Sequence variants of a minibinder against an Actinomycetes YdeI/OmpD-associated protein

The target is an Actinomycetes protein annotated as bacteriocin-protection, YdeI or OmpD-associated, and the sequence used here may be a single domain of it.

Target sequence: MGSREMRNKKGALRARAPEMPADVKLELEQRGLRADFDHRPSYQRNDYLNWITRAERNEIRQKRLKQMLDELEKGGVFMRADHPASRK

Starting binder, 90 residues: NEVVDMSEEELEKMAEKVFKEEIGPEVDLSKKDLKKLAKKAKEKFMKWYRRYKKEDPEPQDEDFWKRMFLQFANEEVAKFKKKLAKKKKQ

Folding the sequences together gives this model.
């Protein structure tokens, strides 16, 4: 299941992952966190990507991206809340 | 368009409804224990929500809030079941 999934209006799946932006993909790879991201439940992956991409200002986008990366690196946290099932 | 900001009152009502409808039927716990767990999960969720909104005030849809609440609710139930299992061994 690549970045292309079922569609509603132009191909986005209902309640499914948006396409991963190139900058998010690059940061995950550079930090060695792509596997950590891929192992998260699908709702968390979708929530992270939607949250980052809908930021209206680049400053907010970068803050959200950094928060996701930090949470993936730490493990066991999602959106500043403990998620023990996601521990490394 | 689809993102509607929810008030704290609406979120508390959502949390109570979700626990009753989605957690309660799936676990075999007393009515008293379920009531206590629902209250605790809601309190922890609302505390988290207030910190989250302080750092990130943009709206999220109701499904996001529901998923976050279920995370707190499931953790509280799991901790309680673990405590019960330890008591039954004695």
């Amino acid at each position: 299941m690549g970045s292309r999934e079922m569609r509603n209006k132009k191909g986005a799946l209902r309640a499914r992952a948006p396409e991963m932006p190139a900058d998010v993909k690059l940061e995950l790879e550079q930090r060695g966190l792509r596997a950590d991201f891929d192992h998260r439940p699908s709702y968390q992956r979708n929530d992270y990507l939607n949250w980052i991409t809908r930021a209206e200002r680049n400053e907010i986008r970068q803050k959200r991206l950094k928060q996701m990366l930090d949470e993936l690196e730490k493990g066991g946290v999602f959106m500043r809340a403990d998620h023990p099932a996601s521990r490394k | 368009n689809e993102v509607v900001d929810m008030s704290e009152e609406e979120l508390e009502k959502m949390a109570e409804k979700v626990f009753k409808e989605e957690i309660g039927p799936e676990v075999d716990l007393s009515k008293k224990d379920l009531k206590k767990l629902a209250k605790k999960a809601k309190e922890k969720f609302m505390k988290w929500y207030r910190r989250y909104k302080k750092e990130d005030p943009e709206p999220q849809d109701e499904d996001f809030w529901k998923r976050m609440f279920l995370q707190f609710a499931n953790e509280e139930v799991a901790k309680f079941k673990k405590k019960l299992a330890k008591k039954k061994k004695q």

The site combines a helical surface, bearing target Y43, D47, W51, R54, K63 and R64, with a loop running from target F78 to P84. The binder meets it with its second helix, its third helix and the loop between them. All structures and outcomes here are computed rather than measured, with each mutation's effect inferred from how a model rates the predicted interface. Each variant is compared with the parent sequence, meaning the best design up to that point.

1. E58->L + Q71->L + E75->H is predicted to bind worse, and the parent sequence stays. In the parent, binder loop residue E58 forms a salt bridge with target R64. On helix 3, Q71 hydrogen-bonds to target Y43 and rests against target H83, while E75 only grazes target P84. The variant cannot be placed reliably, so lost polar contacts are a plausible cause, but no single mutation can be blamed.

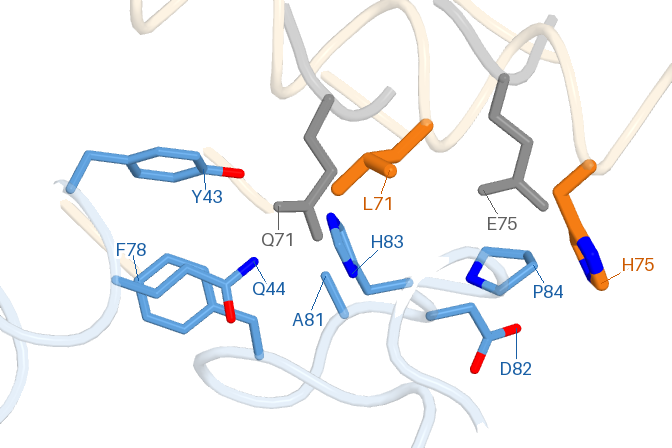
Q71->L and E75->H near target Y43, H83 and P84, with old side chains in gray, new ones in orange and target residues in blue. Only one of the repeated predictions is pictured each time, with dashes for its possible hydrogen bonds; a bond that most other predictions lack is treated as absent in the text.

2. P59->E leaves predicted binding about the same and is not kept. The backbone of this binder loop proline hydrogen-bonds to target R54, whereas the glutamate makes only marginal contact with it. An acid might seem a natural partner for the arginine, but no salt bridge appears.

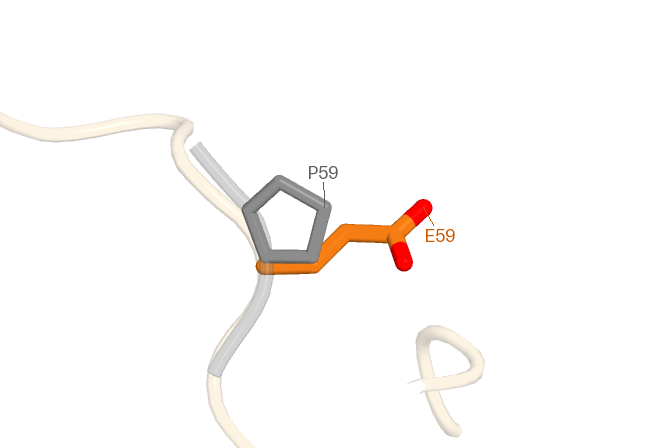
P59->E, with no target residue close enough to be drawn.

3. With E55->Y, expected affinity is essentially unchanged, so the parent sequence stands. Binder E55, on helix 2, lies against target R80 and hydrogen-bonds to target K63 through its backbone. A backbone bond could survive a change of side chain, but the variant's placement is too uncertain to show that tyrosine is accommodated.

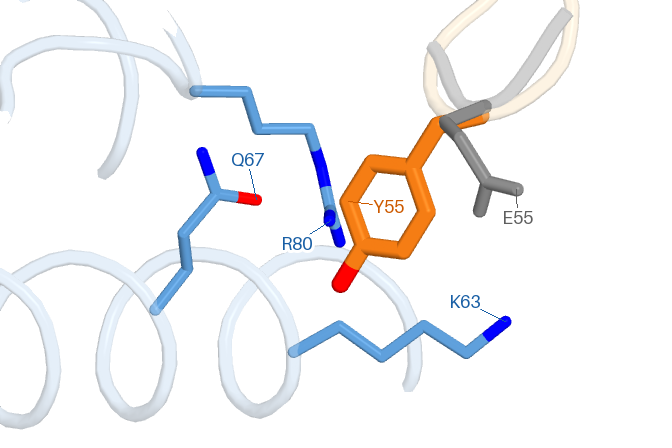
E55->Y beside target K63, Q67 and R80.

4. Q71->G is expected to give a weaker binder and is set aside. Glycine removes the side chain that bonds to target Y43 and leans on target H83, and its flexibility may also loosen helix 3. No dependable pose is available to separate these effects. Variant 1 also lacks this glutamine, which is consistent with its contacts being useful.

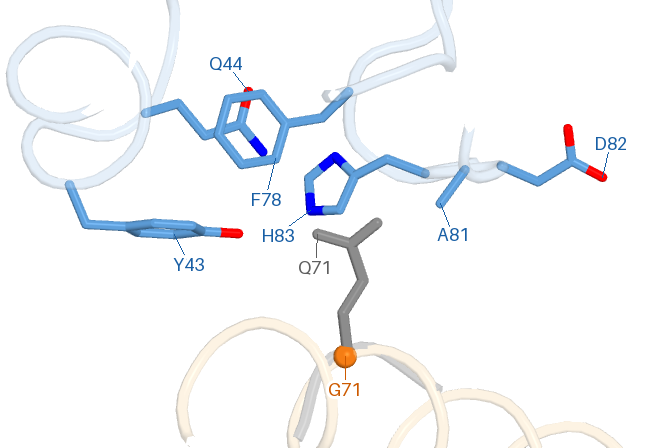
Q71->G, with the variant laid onto the earlier design's pose, near target Y43, F78 and H83.

5. Y52->F is predicted to bind far more tightly, and this variant becomes the parent sequence. Both rings sit on binder helix 2 against target M79, and they differ only by a hydroxyl. The contact itself therefore does not explain the size of the gain. One possibility is that the hydroxyl is costly to bury beside a nonpolar methionine, and phenylalanine keeps the packing without that cost. Binder E58 also gains contact with target E56.

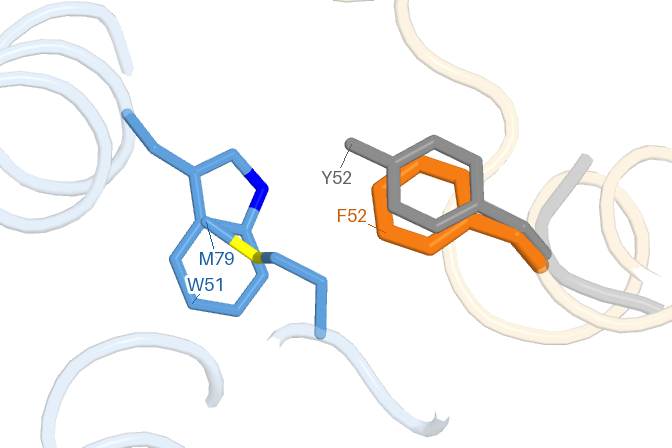
Y52->F next to target W51 and M79.

6. A large drop in affinity is expected from D56->M, which is not carried forward. In the binder loop, D56 lies against target W51, hydrogen-bonds to it and forms a salt bridge with target R64. The methionine variant has no trustworthy pose. A short carboxylate can serve both an indole NH and an arginine, and a longer, uncharged side chain probably replaces neither interaction.

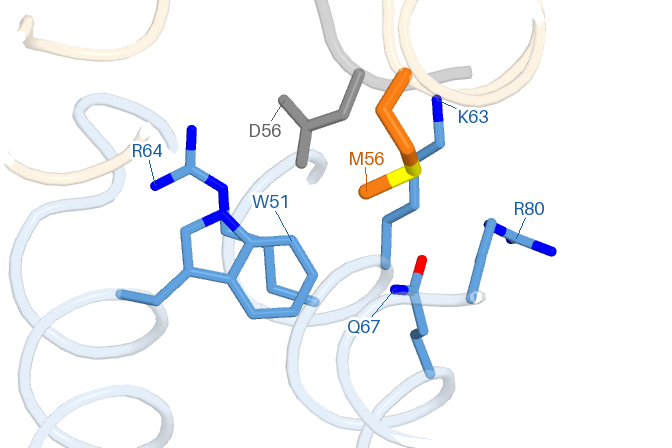
D56->M among target W51, K63, R64 and R80.

7. W48->I + E55->L + E58->R is predicted to destabilize the complex severely and is discarded. In the parent, W48 on binder helix 2 hydrogen-bonds to the backbone of target M79 and covers target A81, while binder E55 and E58 pair with target R80 and R64 respectively. The mutations remove the indole donor and both acids, and put a positive charge at the position facing R64. Any of these could matter, and the model does not settle on a binding arrangement.

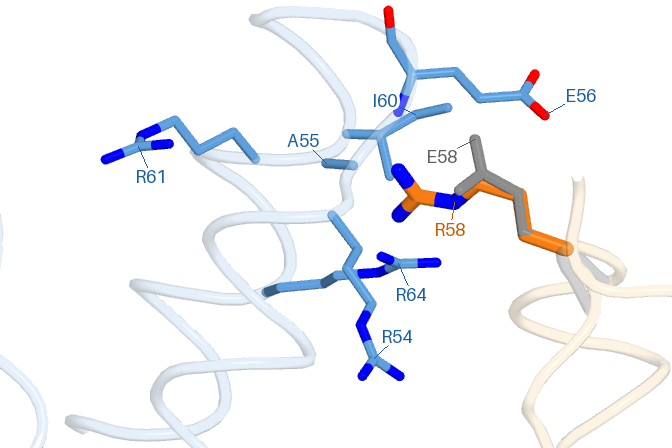
E58->R, with the variant laid onto the earlier design's pose, near target E56, I60 and R64.

8. Q60->I + R67->I + M68->I is predicted to bind more weakly, leaving the parent sequence in place. Binder loop position 60 has only glancing contacts before and after. On helix 3, position 67 loses its salt bridge to target D47 and its packing against target Y43, and position 68 trades target F78 and M79 for D47. The whole binder shifts, bringing its F52 and F64 against target W51 and taking its W48 off target A81. Short, branched isoleucines may lack the necessary reach, though their effects cannot be separated here.

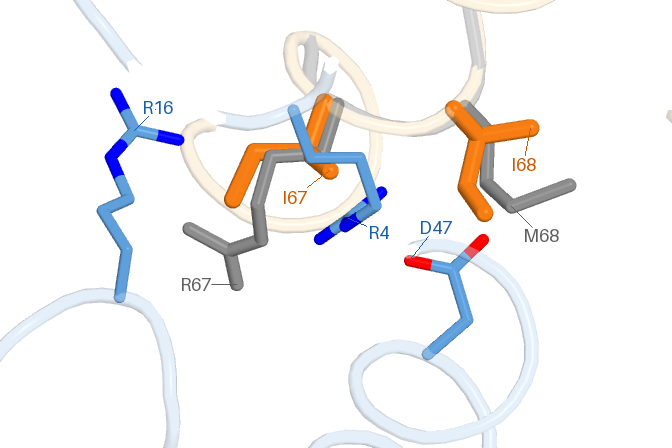
R67->I and M68->I, with the old binder laid onto the new pose, near target R4, R16 and D47.

9. On its own, R67->A is expected to reduce affinity, and the arginine is retained. Alanine still touches target Y43 but cannot form the salt bridge with target D47, and neighbouring binder M68 loses contact with target M79. Both replacements at position 67 give up the charge pair, suggesting that it helps hold helix 3 on the target.

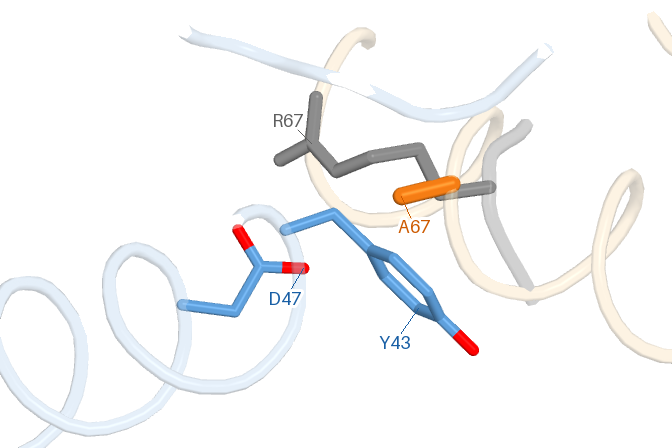
R67->A facing target Y43 and D47.

10. D61->P is predicted to stabilize the complex and joins the parent sequence. This binder loop aspartate forms a salt bridge with target R54, whereas proline simply rests against the same arginine. Proline may restrict the loop to a shape suited to binding, and an exposed salt bridge can be worth little because water competes for both charges.

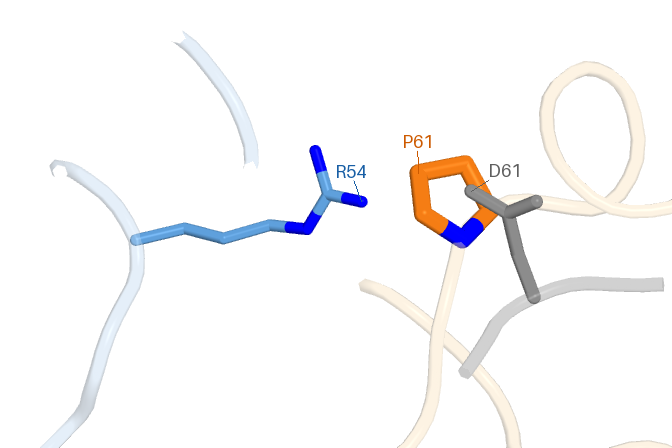
D61->P alongside target R54.

11. Much worse binding is predicted for F52->Y + E58->W + P61->E, and none of these mutations is kept. Binder Y52 now only brushes target W51 and M79, and W58 keeps contact with target I60 but loses the salt bridge to target R64. Binder E61 gains a salt bridge with target R54, while binder Q60 loses its hydrogen bond to that residue. A new bond from binder Q71 to the backbone of target D82 does not compensate. Variant 5 makes the tyrosine a likely contributor, but its share is unknown.

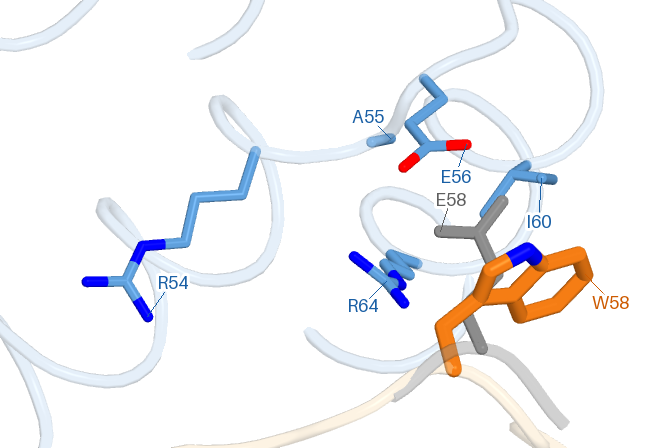
E58->W near target R54, E56, I60 and R64.

12. E58->P is expected to make a far weaker binder, so the parent sequence is unchanged. Binder E58 pairs with target R64, lies against target I60 and E56, and hydrogen-bonds to the E56 backbone despite the nearby like charge. The proline variant cannot be positioned with confidence. Losing the acid, constraining the loop at an unsuitable point, or both could explain why proline fares so differently here than at position 61.

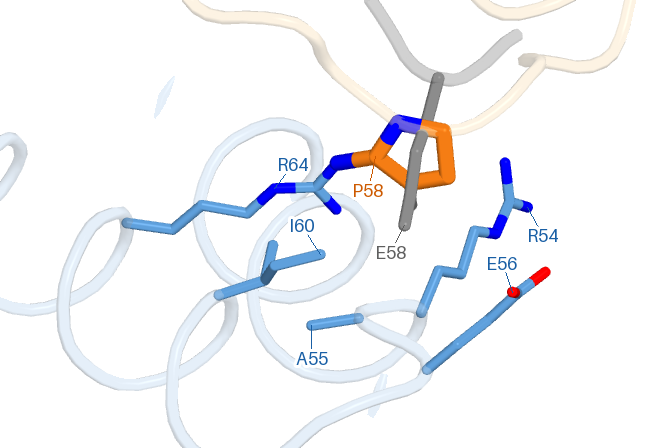
E58->P with target E56, I60 and R64.

13. V3->P + E58->D + N74->D is expected to enhance affinity, and all three mutations pass into the parent sequence. Near the binder's N terminus, position 3 goes from no steady contact to skimming target R54. The shorter D58 keeps the salt bridge to target R64 and gives up its contacts with target I60 and E56, including the close approach of like charges. On helix 3, D74 forms salt bridges with target R4 and R7, where asparagine has no consistent partner. Less repulsion and added charge pairing are both plausible reasons, but neither is isolated.

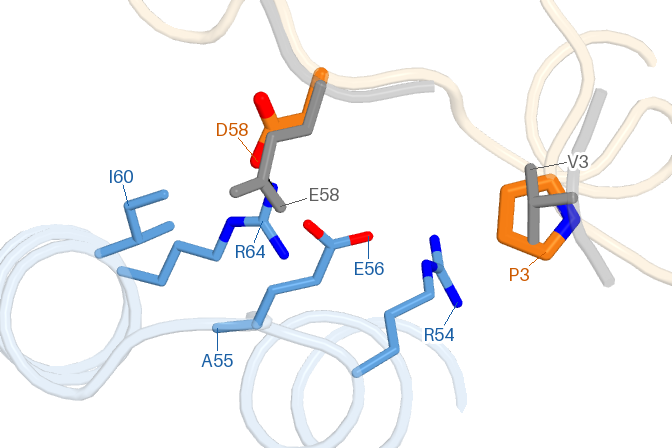
E58->D and V3->P near target R54, E56, I60 and R64.

14. F72->V makes little difference to predicted binding and is not adopted. The phenylalanine on binder helix 3 touches target A81, while valine makes no lasting contact. Binder Q71 gains packing with target F78 and hydrogen bonds to the backbone of target A81 and D82, while binder D74 loses its bridge to target R7. These gains and losses may roughly cancel.

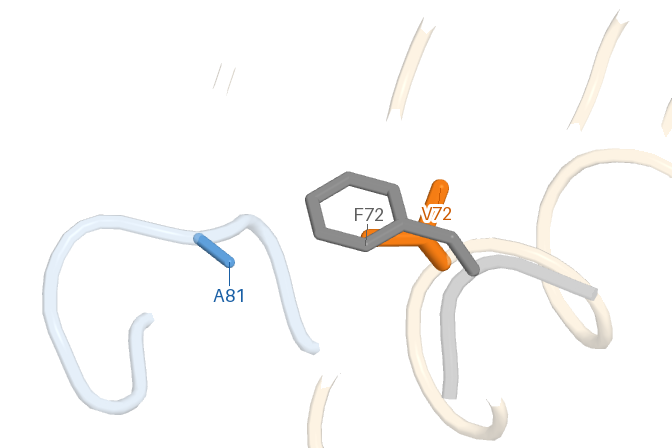
F72->V beside target A81.

15. The L70->H variant is predicted to bind about as well as the parent sequence, which stays. Leucine on binder helix 3 scarcely reaches target R7, and histidine instead settles against target L13. The bridge from binder D74 to target R7 is lost, so contacts are exchanged with no evident benefit.

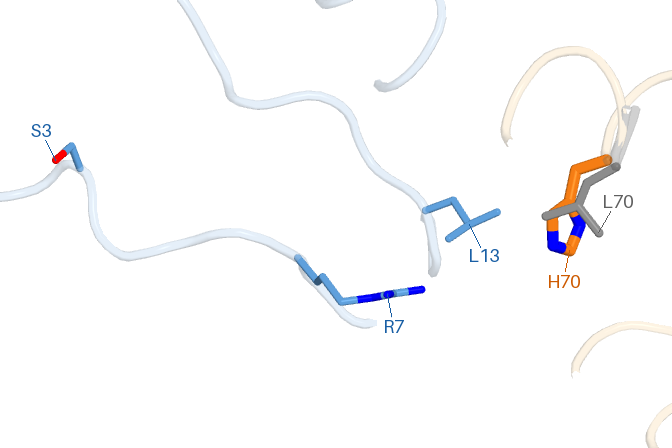
L70->H near target S3, R7 and L13.

16. F64->I is predicted to destabilize the complex and is dropped. From binder helix 3, the phenylalanine spans target D47 and M79, but isoleucine reaches only D47. The ring's greater reach probably matters because it helps cover the methionine, together with binder F52 and M68.

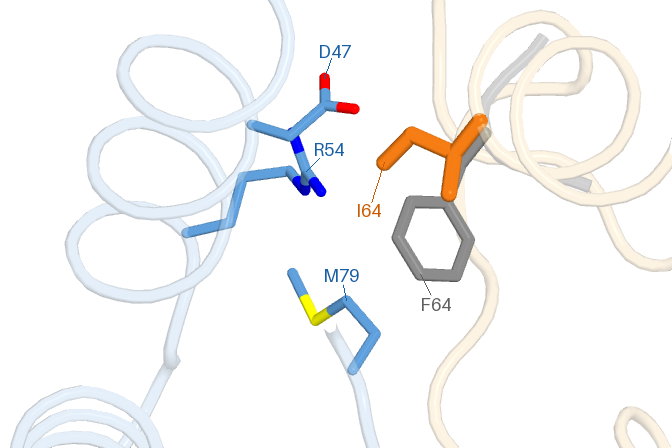
F64->I with target D47, R54 and M79.

17. For E26->K, no appreciable change in affinity is expected, and the mutation is not kept. This position on binder helix 1 is peripheral, grazing target M1 as glutamate and target K9 as lysine. Binder D74 again loses its bridge to target R7, which suggests that this particular pairing contributes little.

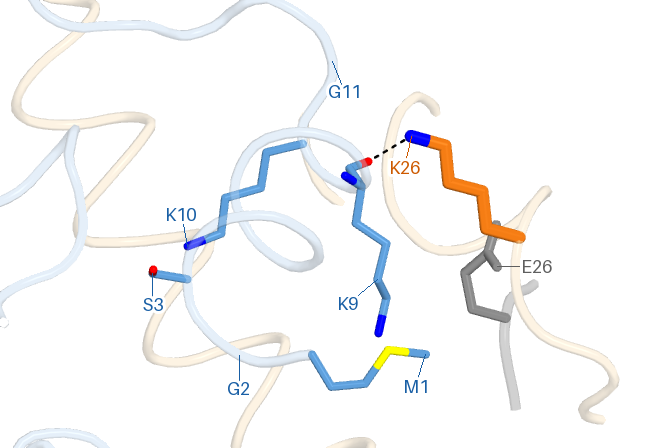
E26->K near target M1, K9 and K10.

The best design overall is variant 13, which is predicted to bind far better than the start and has a confidently modelled interface. It carries V3->P + Y52->F + E58->D + D61->P + N74->D.

Final binder sequence: NEPVDMSEEELEKMAEKVFKEEIGPEVDLSKKDLKKLAKKAKEKFMKWYRRFKKEDPDPQPEDFWKRMFLQFADEEVAKFKKKLAKKKKQ

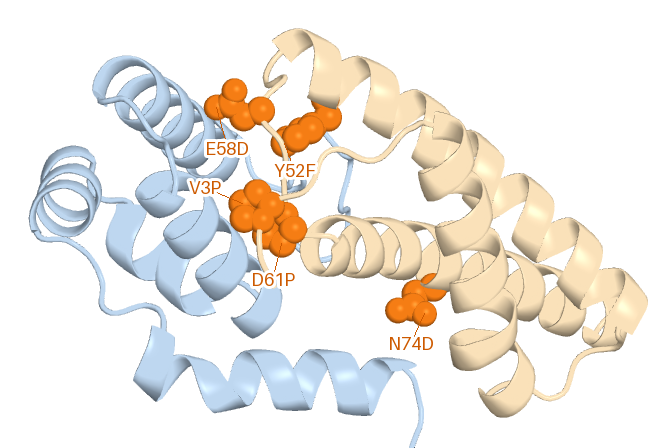
The whole final complex, with the target in pale blue, the binder in pale orange and the side chains that differ from the start as orange spheres.

The predictions favor a binder that surrounds target M79 with large nonpolar side chains. Phenylalanine is strongly preferred to tyrosine at binder position 52, and is preferred to isoleucine at 64. Binder W48 and M68 complete this patch, although they are changed only in combination with other mutations.

Around the patch, the predictions favor specific polar partners. In the binder loop, these are aspartate at 56 for target W51 and R64, and an acid at 58 for R64, with a proline at 61 lying against target R54. On helix 3, they are arginine at 67 for target D47 and glutamine at 71 for target Y43 and H83. Aspartate at 74 suits target R4 and R7, though its separate contribution is unknown.

The changes to avoid are those that remove the loop acids facing target R64, put a hydroxyl on the ring at binder position 52, or cut back the side chains at 64, 67 or 71. The single substitutions at binder positions 26, 55, 59, 70 and 72 leave predicted affinity about level, with the pose in doubt for 55. A new salt bridge or packing contact does not by itself imply tighter predicted binding, so each needs weighing against the contacts it displaces.